# An antibody Fv against a Flavobacterium Arm DNA-binding domain

The binder covers one side of a helix, the neighbouring strands and the amino terminus of an Arm DNA-binding domain-containing protein from Flavobacterium.

Target: MKRKVSILFYAKRAKANVNGLVPIYTRITINGKRIELSSNRFVEISKWSTEAGKMKGNSEEARSINNHLDMLRIQIIDMQMELGLT

Starting Fv: VH: EVQLVESGGGLVQPGGSLRLSCAASGFSVSEHGIHWVRQAPGKGLEWVGALFKLGLALYNSNLKSRFTISRDTSKNTVYLQMNSLRAEDTAVYYCARIEKIDDYVVFDYWGQGTLVTVSS VL: DIQMTQSPSSLSASVGDRVTITCRASESIDSYLSWYQQKPGKAPKLLIYNANNLQSGVPSRFSGSGSGTDFTLTISSLQPEDFATYYCKQRYFLLYTFGQGTKVEIK

Backbone model:
């Protein structure tokens, strides 16, 4: 039986730091159940694209953050395969 | 022959820290996920967390990120770093290898365990 | 989290007895359940995976059945080496959980 797995990166505004930076969180959903992980990165909320799930633009900061999120996605897909969740 | 050996357990004060080691032989820790499972005296088994092949770690939600799992592939060893230790963390800590049988995933090899005692 | 409840918590039995242990999940886990045996001072040992598949090297007196929420481990004729604690474990969701264990003791 196939299980539906989805990955969402989002900026968690409720945990903004004193400098207005917002932590990026990862939500993993499997069959309607969720786990949330810190992505260990922060972003200015005005520079975050909720629709694209990544930092806007092509700055060095955006490339660094978006490459990190891409790697995290790869790691999560590997975990899905290791756990037989595909 | 696949083997896992835990070490680093001992007596520690509440609020203290301890790092456990899981030394693997007969396979690479970069090719199999390694999980930590603990057992308090007289109690059942509790999953602590895992480090997957590509470096992602997951943790039991009840342990509130006080624990970190990492590895050193050159030593073929996985570590469990435990911080802000509490009395309820007193347990034998096992590491276990994950294995896929057909499409099913199980813990096929376990170490002997290492005892952590948190007591003032 | 998916809770796993084992029954009974302990039992006393004689060599040759048929022993039945149940495990109930708080929600359906299909067949994603395994059974482990643990003897005092030793690490757990895998017996049954995917509810009813016998692990290599495990005696045929062990069998598993069930799907959904209700699962059973059966030992058809208890042997002296089977006195141990038995655990079920689910892997349906990422955060694995074990049952609380069933201790099988000499009567």
């Amino acid at each position: 039986m196939k299980r539906k797995v989805s990955i969402l990166f989002y900026a968690k505004r409720a945990k903004a730091n004193v400098n207005g930076l917002v932590p990026i969180y990862t939500r993993i959903t499997i069959n309607g159940k969720r786990i949330e992980l810190s992505s260990n990165r922060f972003v200015e909320i005005s520079k975050w694209s909720t629709e694209a799930g990544k930092m806007k633009g092509n700055s060095e900061e955006a490339r660094s953050i978006n490459n990190h999120l891409d790697m995290l996605r790869i790691q999560i897909i590997d975990m899905q395969m290791e756990l037989g969740l595909t | 022959e696949v083997q896992l050996v835990e070490s680093g357990g001992g007596l520690v004060q509440p609020g203290g820290s301890l790092r456990l080691s899981c030394a693997a032989s007969g396979f690479s820790v970069s090719e199999h996920g390694i999980h930590w499972v603990r057992q308090a005296p007289g109690k059942g088994l509790e999953w602590v967390g895992a480090l997957f092949k590509l470096g992602l770690a997951l943790y039991n939600s009840n342990l509130k990120s006080r624990f970190t799992i990492s590895r050193d592939t050159s030593k073929n060893t996985v570590y469990l770093q435990m911080n802000s230790l509490r009395a309820e963390d007193t347990a034998v800590y096992y590491c276990a290898r994950i294995e896929k049988i057909d499409d099913y995933v199980v813990f096929d090899y376990w170490g002997q365990g290492t005892l952590v005692t948190v007591s003032s | 989290d998916i809770q796993m409840t084992q029954s009974p918590s302990s039992l006393s039995a004689s060599v040759g007895d048929r022993v039945t242990i149940t495990c109930r999940a708080s929600e359906s886990i299909d067949s994603y359940l395994s059974w482990y045996q643990q003897k005092p001072g030793k690490a757990p040992k895998l017996l049954i995976y995917n509810a009813n598949n016998l692990q290599s090297g495990v005696p045929s007196r062990f069998s598993g059945s069930g799907s959904g929420t209700d699962f059973t481990l059966t030992i058809s004729s208890l042997q002296p080496e089977d006195f141990a604690t038995y655990y079920c474990k689910q892997r349906y969701f990422l955060l694995y959980t074990f049952g609380q264990g069933t201790k099988v003791e000499i009567k």

Numbering is sequential along each chain. Binder residues are labelled heavy-chain or light-chain, and unlabelled residues outside substitutions belong to the target. The covered surface has a hydrophobic patch (I30, I35, L37, M79, L83), bordered by acidic D78 and E82 and by basic R3 and K33.

Nothing here has been assayed: all structures and effects on binding are model predictions. Each candidate is built on, and compared with, the best design so far, called the template.

## The strands and the acidic side of the helix

With light-chain F93->M and L94->R, the binder is predicted to bind less strongly. The original pair covers I30, K33, I35 and M79. Methionine reaches only N31 and K33, while arginine gives up the hydrophobic contacts and sits near the like charge of K33. Either change could be costly.

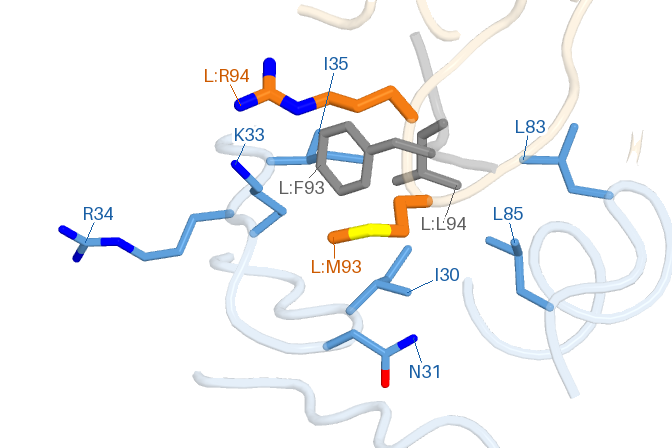
Light-chain F93->M and L94->R near I30, K33 and I35, with old side chains gray, new ones orange and target residues blue. These views use one predicted model apiece and draw its polar contacts as dashes; the text counts only contacts that most of the models share.

Applied to the template, heavy-chain K100->N with light-chain S31->N favors binding in the model. The lysine hydrogen-bonds to the backbone of M81. Asparagine keeps that bond, adds one to the backbone of E82 and rests against that residue, so a short amide plausibly suits this helix end. Light-chain position 31 has no steady contact before or after, though a contribution cannot be excluded. Both substitutions enter the template.

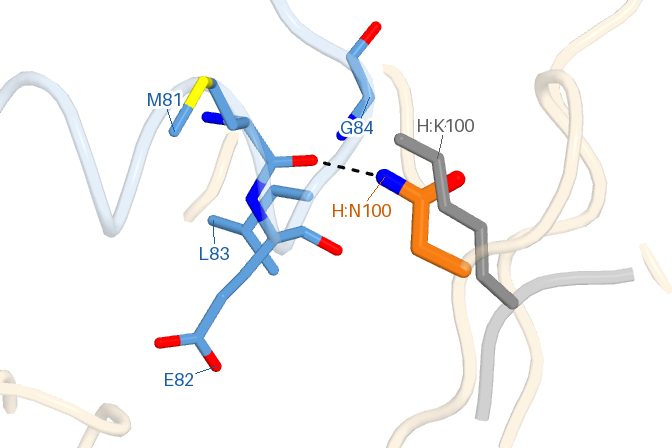
Heavy-chain K100->N beside M81 and E82.

Predicted affinity after heavy-chain K53->S stands about level with the template's. Serine trades the lysine's packing and its salt bridge with D78 for hydrogen bonds to D78 and E82, which may be an even exchange. The template is unchanged.

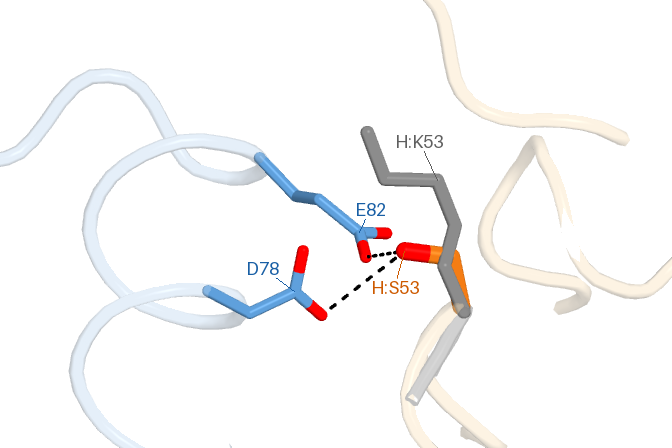
Heavy-chain K53->S beside D78 and E82.

If heavy-chain K53->S is joined by heavy-chain V106->E, the binder is expected to bind more strongly. Serine again replaces the salt bridge, hydrogen-bonding to both acids through side chain and backbone. Since it is neutral alone, the glutamate or the combination seems responsible. Heavy-chain position 106 has no steady contact as either residue, so any effect is probably indirect. Both are carried forward.

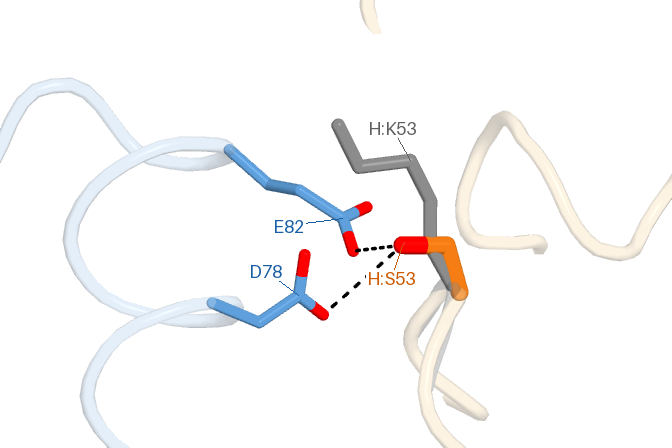
Heavy-chain K53->S with D78 and E82.

Together, heavy-chain S53->K and light-chain F93->Y are roughly binding-neutral in the prediction. Lysine restores the D78 salt bridge. Tyrosine keeps the ring against I30, K33 and I35 and adds a hydrogen bond to the backbone of R34. Both appear tolerated, but neither is adopted.

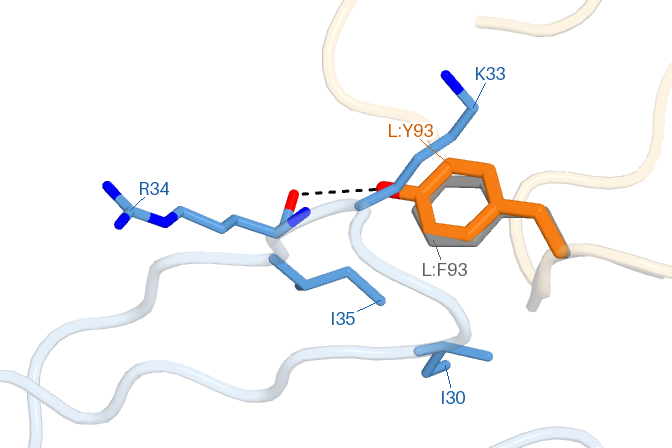
Light-chain F93->Y among I30, K33, R34 and I35.

## Around L83

Computed affinity after heavy-chain F52->I and light-chain Y96->L falls far below the template's. The phenylalanine lies across M79, E82 and L83, while the tyrosine only grazes L83. The candidate cannot be placed reliably, so its contacts are unknown. Loss of the broad heavy-chain ring is a likely cause, though the two changes are not separated.

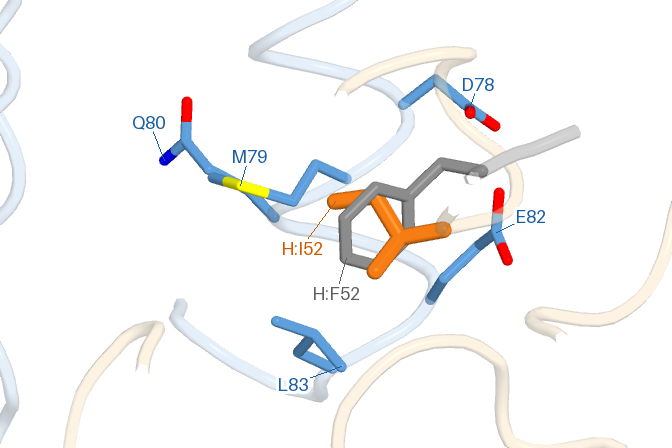
Heavy-chain F52->I laid onto the template's pose, near M79, E82 and L83.

Given heavy-chain N100->M and light-chain L94->W, the binder is predicted to bind less strongly. Methionine cannot make the amide's hydrogen bonds to M81 and E82, and hardly reaches M81. The leucine spans I35, M79 and L83, whereas tryptophan meets only I30 and I35. Both changes appear to loosen the hold on the helix.

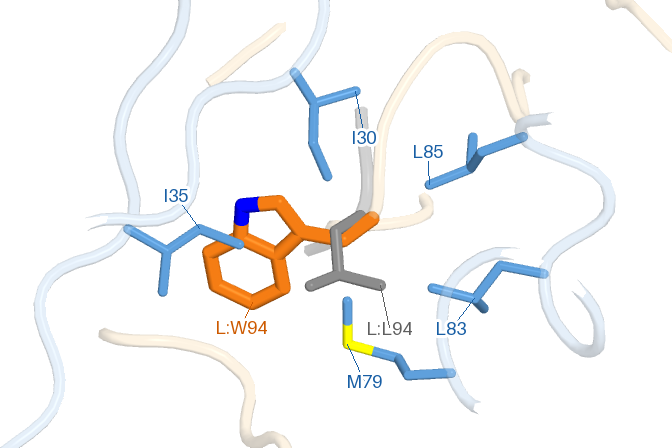
Light-chain L94->W near I30, I35, M79 and L83.

The pair heavy-chain V105->N and light-chain R91->E strongly disfavors modelled binding. Valine lies against L83, and arginine makes a backbone hydrogen bond to R3 despite their like charges. An acid might seem a better neighbour for R3, yet no dependable pose emerges. Polarity against L83, loss of the arginine, or both may be responsible.

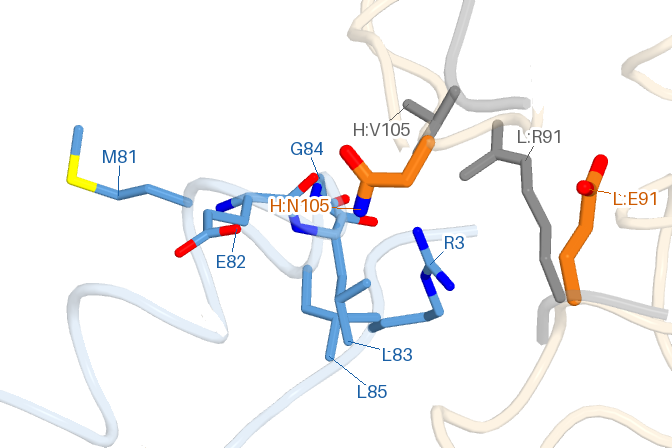
Heavy-chain V105->N and light-chain R91->E laid onto the template's pose, near R3 and L83.

## CDR-H2 and its target neighbours

Predicted affinity after heavy-chain L58->W and light-chain Y32->W stands far below the template's. The heavy-chain tryptophan exchanges L37 for I28, I35 and M79, and the light-chain one leaves R3 for L85. Light-chain R91 also loses its bond to R3, suggesting that the added bulk shifts the Fv.

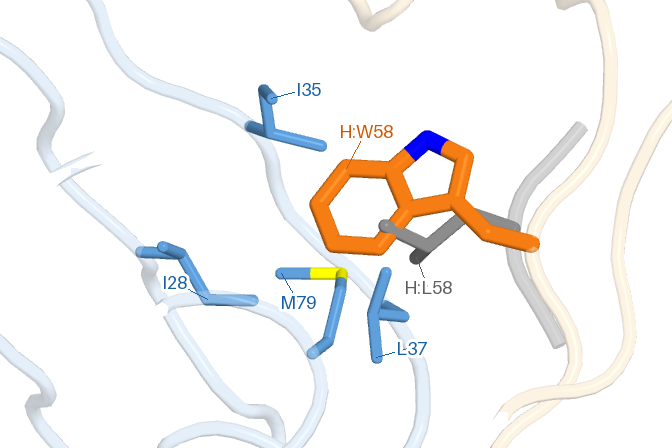
Heavy-chain L58->W among I28, I35, L37 and M79.

With heavy-chain L54->R and V105->W, the binder is expected to bind far less strongly. Arginine stays against Q75 and D78 and gains a salt bridge with D78, but loses the backbone bond to it. Tryptophan spreads from L83 onto E82 and G84, and heavy-chain N100 loses its bonds to M81 and E82. Crowding at the helix end may outweigh the new salt bridge.

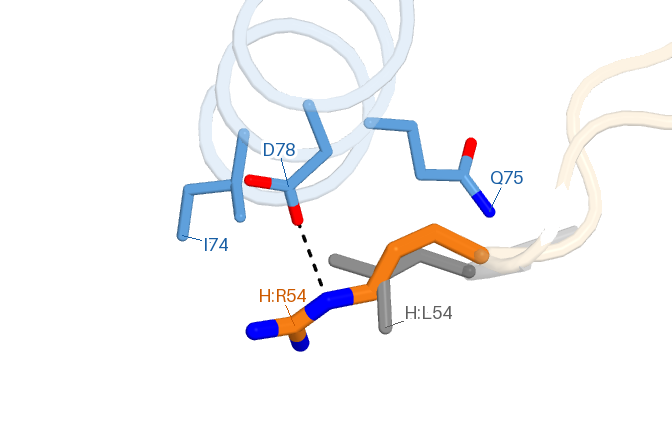
Heavy-chain L54->R beside Q75 and D78.

On its own, heavy-chain L58->F strongly disfavors binding in the model. The ring keeps L37 and adds I28, I35 and M79. However, light-chain Y32 and R91 lose their contact and hydrogen bond, respectively, with R3, and heavy-chain N100 loses its bond to E82. As with tryptophan, a larger residue here seems to gain local contact by unseating distant parts of the interface.

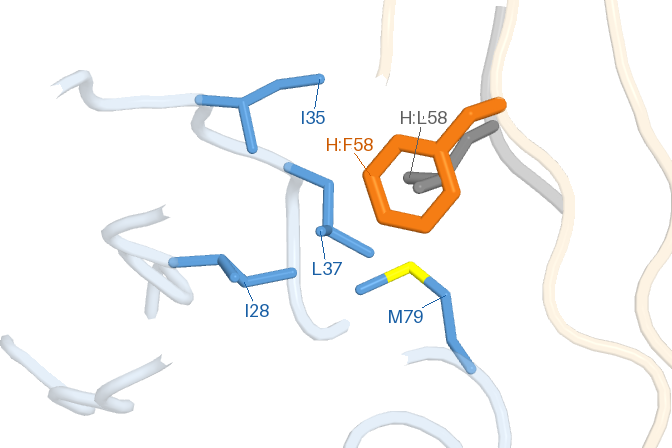
Heavy-chain L58->F among I28, I35, L37 and M79.

Computed affinity after heavy-chain L56->H drops far below the template's. Leucine nestles against Q75, I76 and M79, while the histidine candidate has no trustworthy pose. A flat, polar ring is presumably a poor fit for this largely nonpolar stretch of helix.

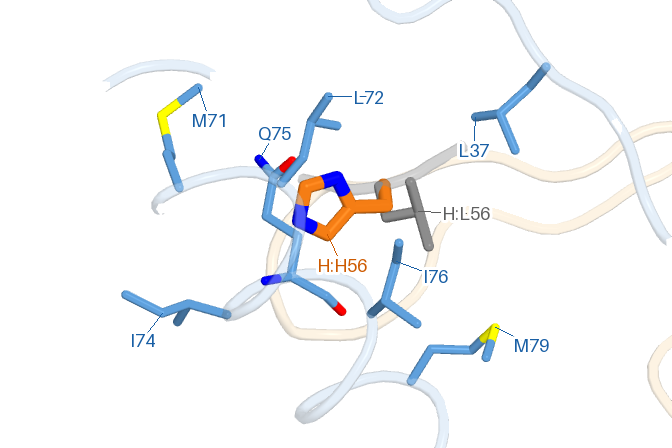
Heavy-chain L56->H laid onto the template's pose, near Q75, I76 and M79.

## The light-chain loops and the M79 patch

If light-chain L94->P is introduced, the binder is predicted to bind more strongly. Proline keeps I35, M79 and L83 and adds I30, while light-chain L95 regains I35. A compact nonpolar ring appears to fit where arginine and tryptophan lose touch with the helix, and it may also stiffen the loop. This becomes the template.

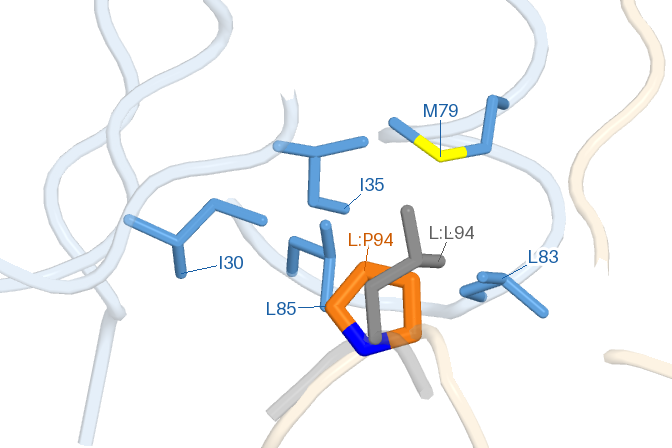
Light-chain L94->P among I30, I35, M79 and L83.

Applied to that template, light-chain Y32->F is about binding-neutral in the prediction. The ring stays against R3 but the hydrogen bond to the backbone of M1 disappears, suggesting that this bond adds little. Tyrosine is retained.

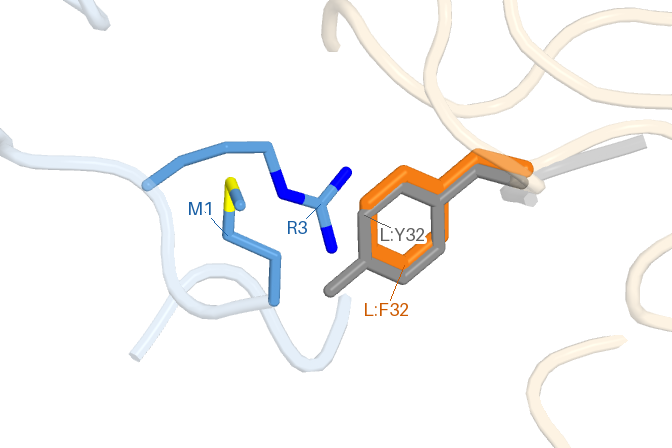
Light-chain Y32->F beside M1 and R3.

Modelled affinity after heavy-chain F52->V and L56->Y stands far below the template's. The original residues flank M79 and together cover the helix from Q75 to L83. With one shrunk and the other enlarged, the Fv cannot be placed with confidence. This agrees with the earlier candidates at both positions without isolating either.

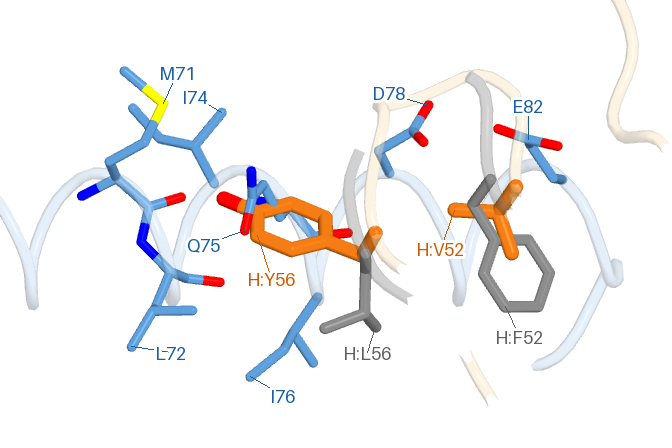
Heavy-chain F52->V and L56->Y laid onto the template's pose, near Q75, I76, D78 and E82.

## What the target wants

The best design carries heavy-chain K53->S, K100->N and V106->E with light-chain S31->N and L94->P. It is predicted to bind far better than the starting Fv, with a confidently modelled interface.

Final Fv: VH: EVQLVESGGGLVQPGGSLRLSCAASGFSVSEHGIHWVRQAPGKGLEWVGALFSLGLALYNSNLKSRFTISRDTSKNTVYLQMNSLRAEDTAVYYCARIENIDDYVEFDYWGQGTLVTVSS VL: DIQMTQSPSSLSASVGDRVTITCRASESIDNYLSWYQQKPGKAPKLLIYNANNLQSGVPSRFSGSGSGTDFTLTISSLQPEDFATYYCKQRYFPLYTFGQGTKVEIK

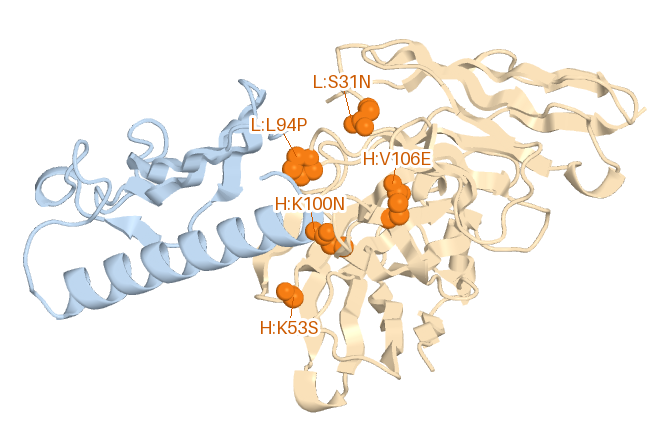
The whole final complex, with the target pale blue, the binder pale orange and side chains that differ from the start as orange spheres.

The predictions favor closely fitted nonpolar residues over the hydrophobic patch. The clearest evidence, from single substitutions, supports leucine at heavy-chain 56 and 58 and proline at light-chain 94. Paired substitutions suggest keeping the aromatic ring at heavy-chain 52, leucine at heavy-chain 54, a small hydrophobic residue at heavy-chain 105 and an aromatic at light-chain 93.

At the polar rim, they favor a short hydrogen-bonding residue such as asparagine at heavy-chain 100, and accept serine or lysine at heavy-chain 53. Beside R3, light-chain 32 can be tyrosine or phenylalanine, and light-chain R91 is safest left in place. Heavy-chain E106 and light-chain N31 accompany predicted gains that no direct contact of theirs explains.

The changes to avoid are rings at heavy-chain 56 and 58, smaller aliphatic residues at heavy-chain 52, and bulk or charge at light-chain 94. An added contact or salt bridge does not ensure a predicted gain, particularly when the hydrogen bonds to R3 or the helix end are lost.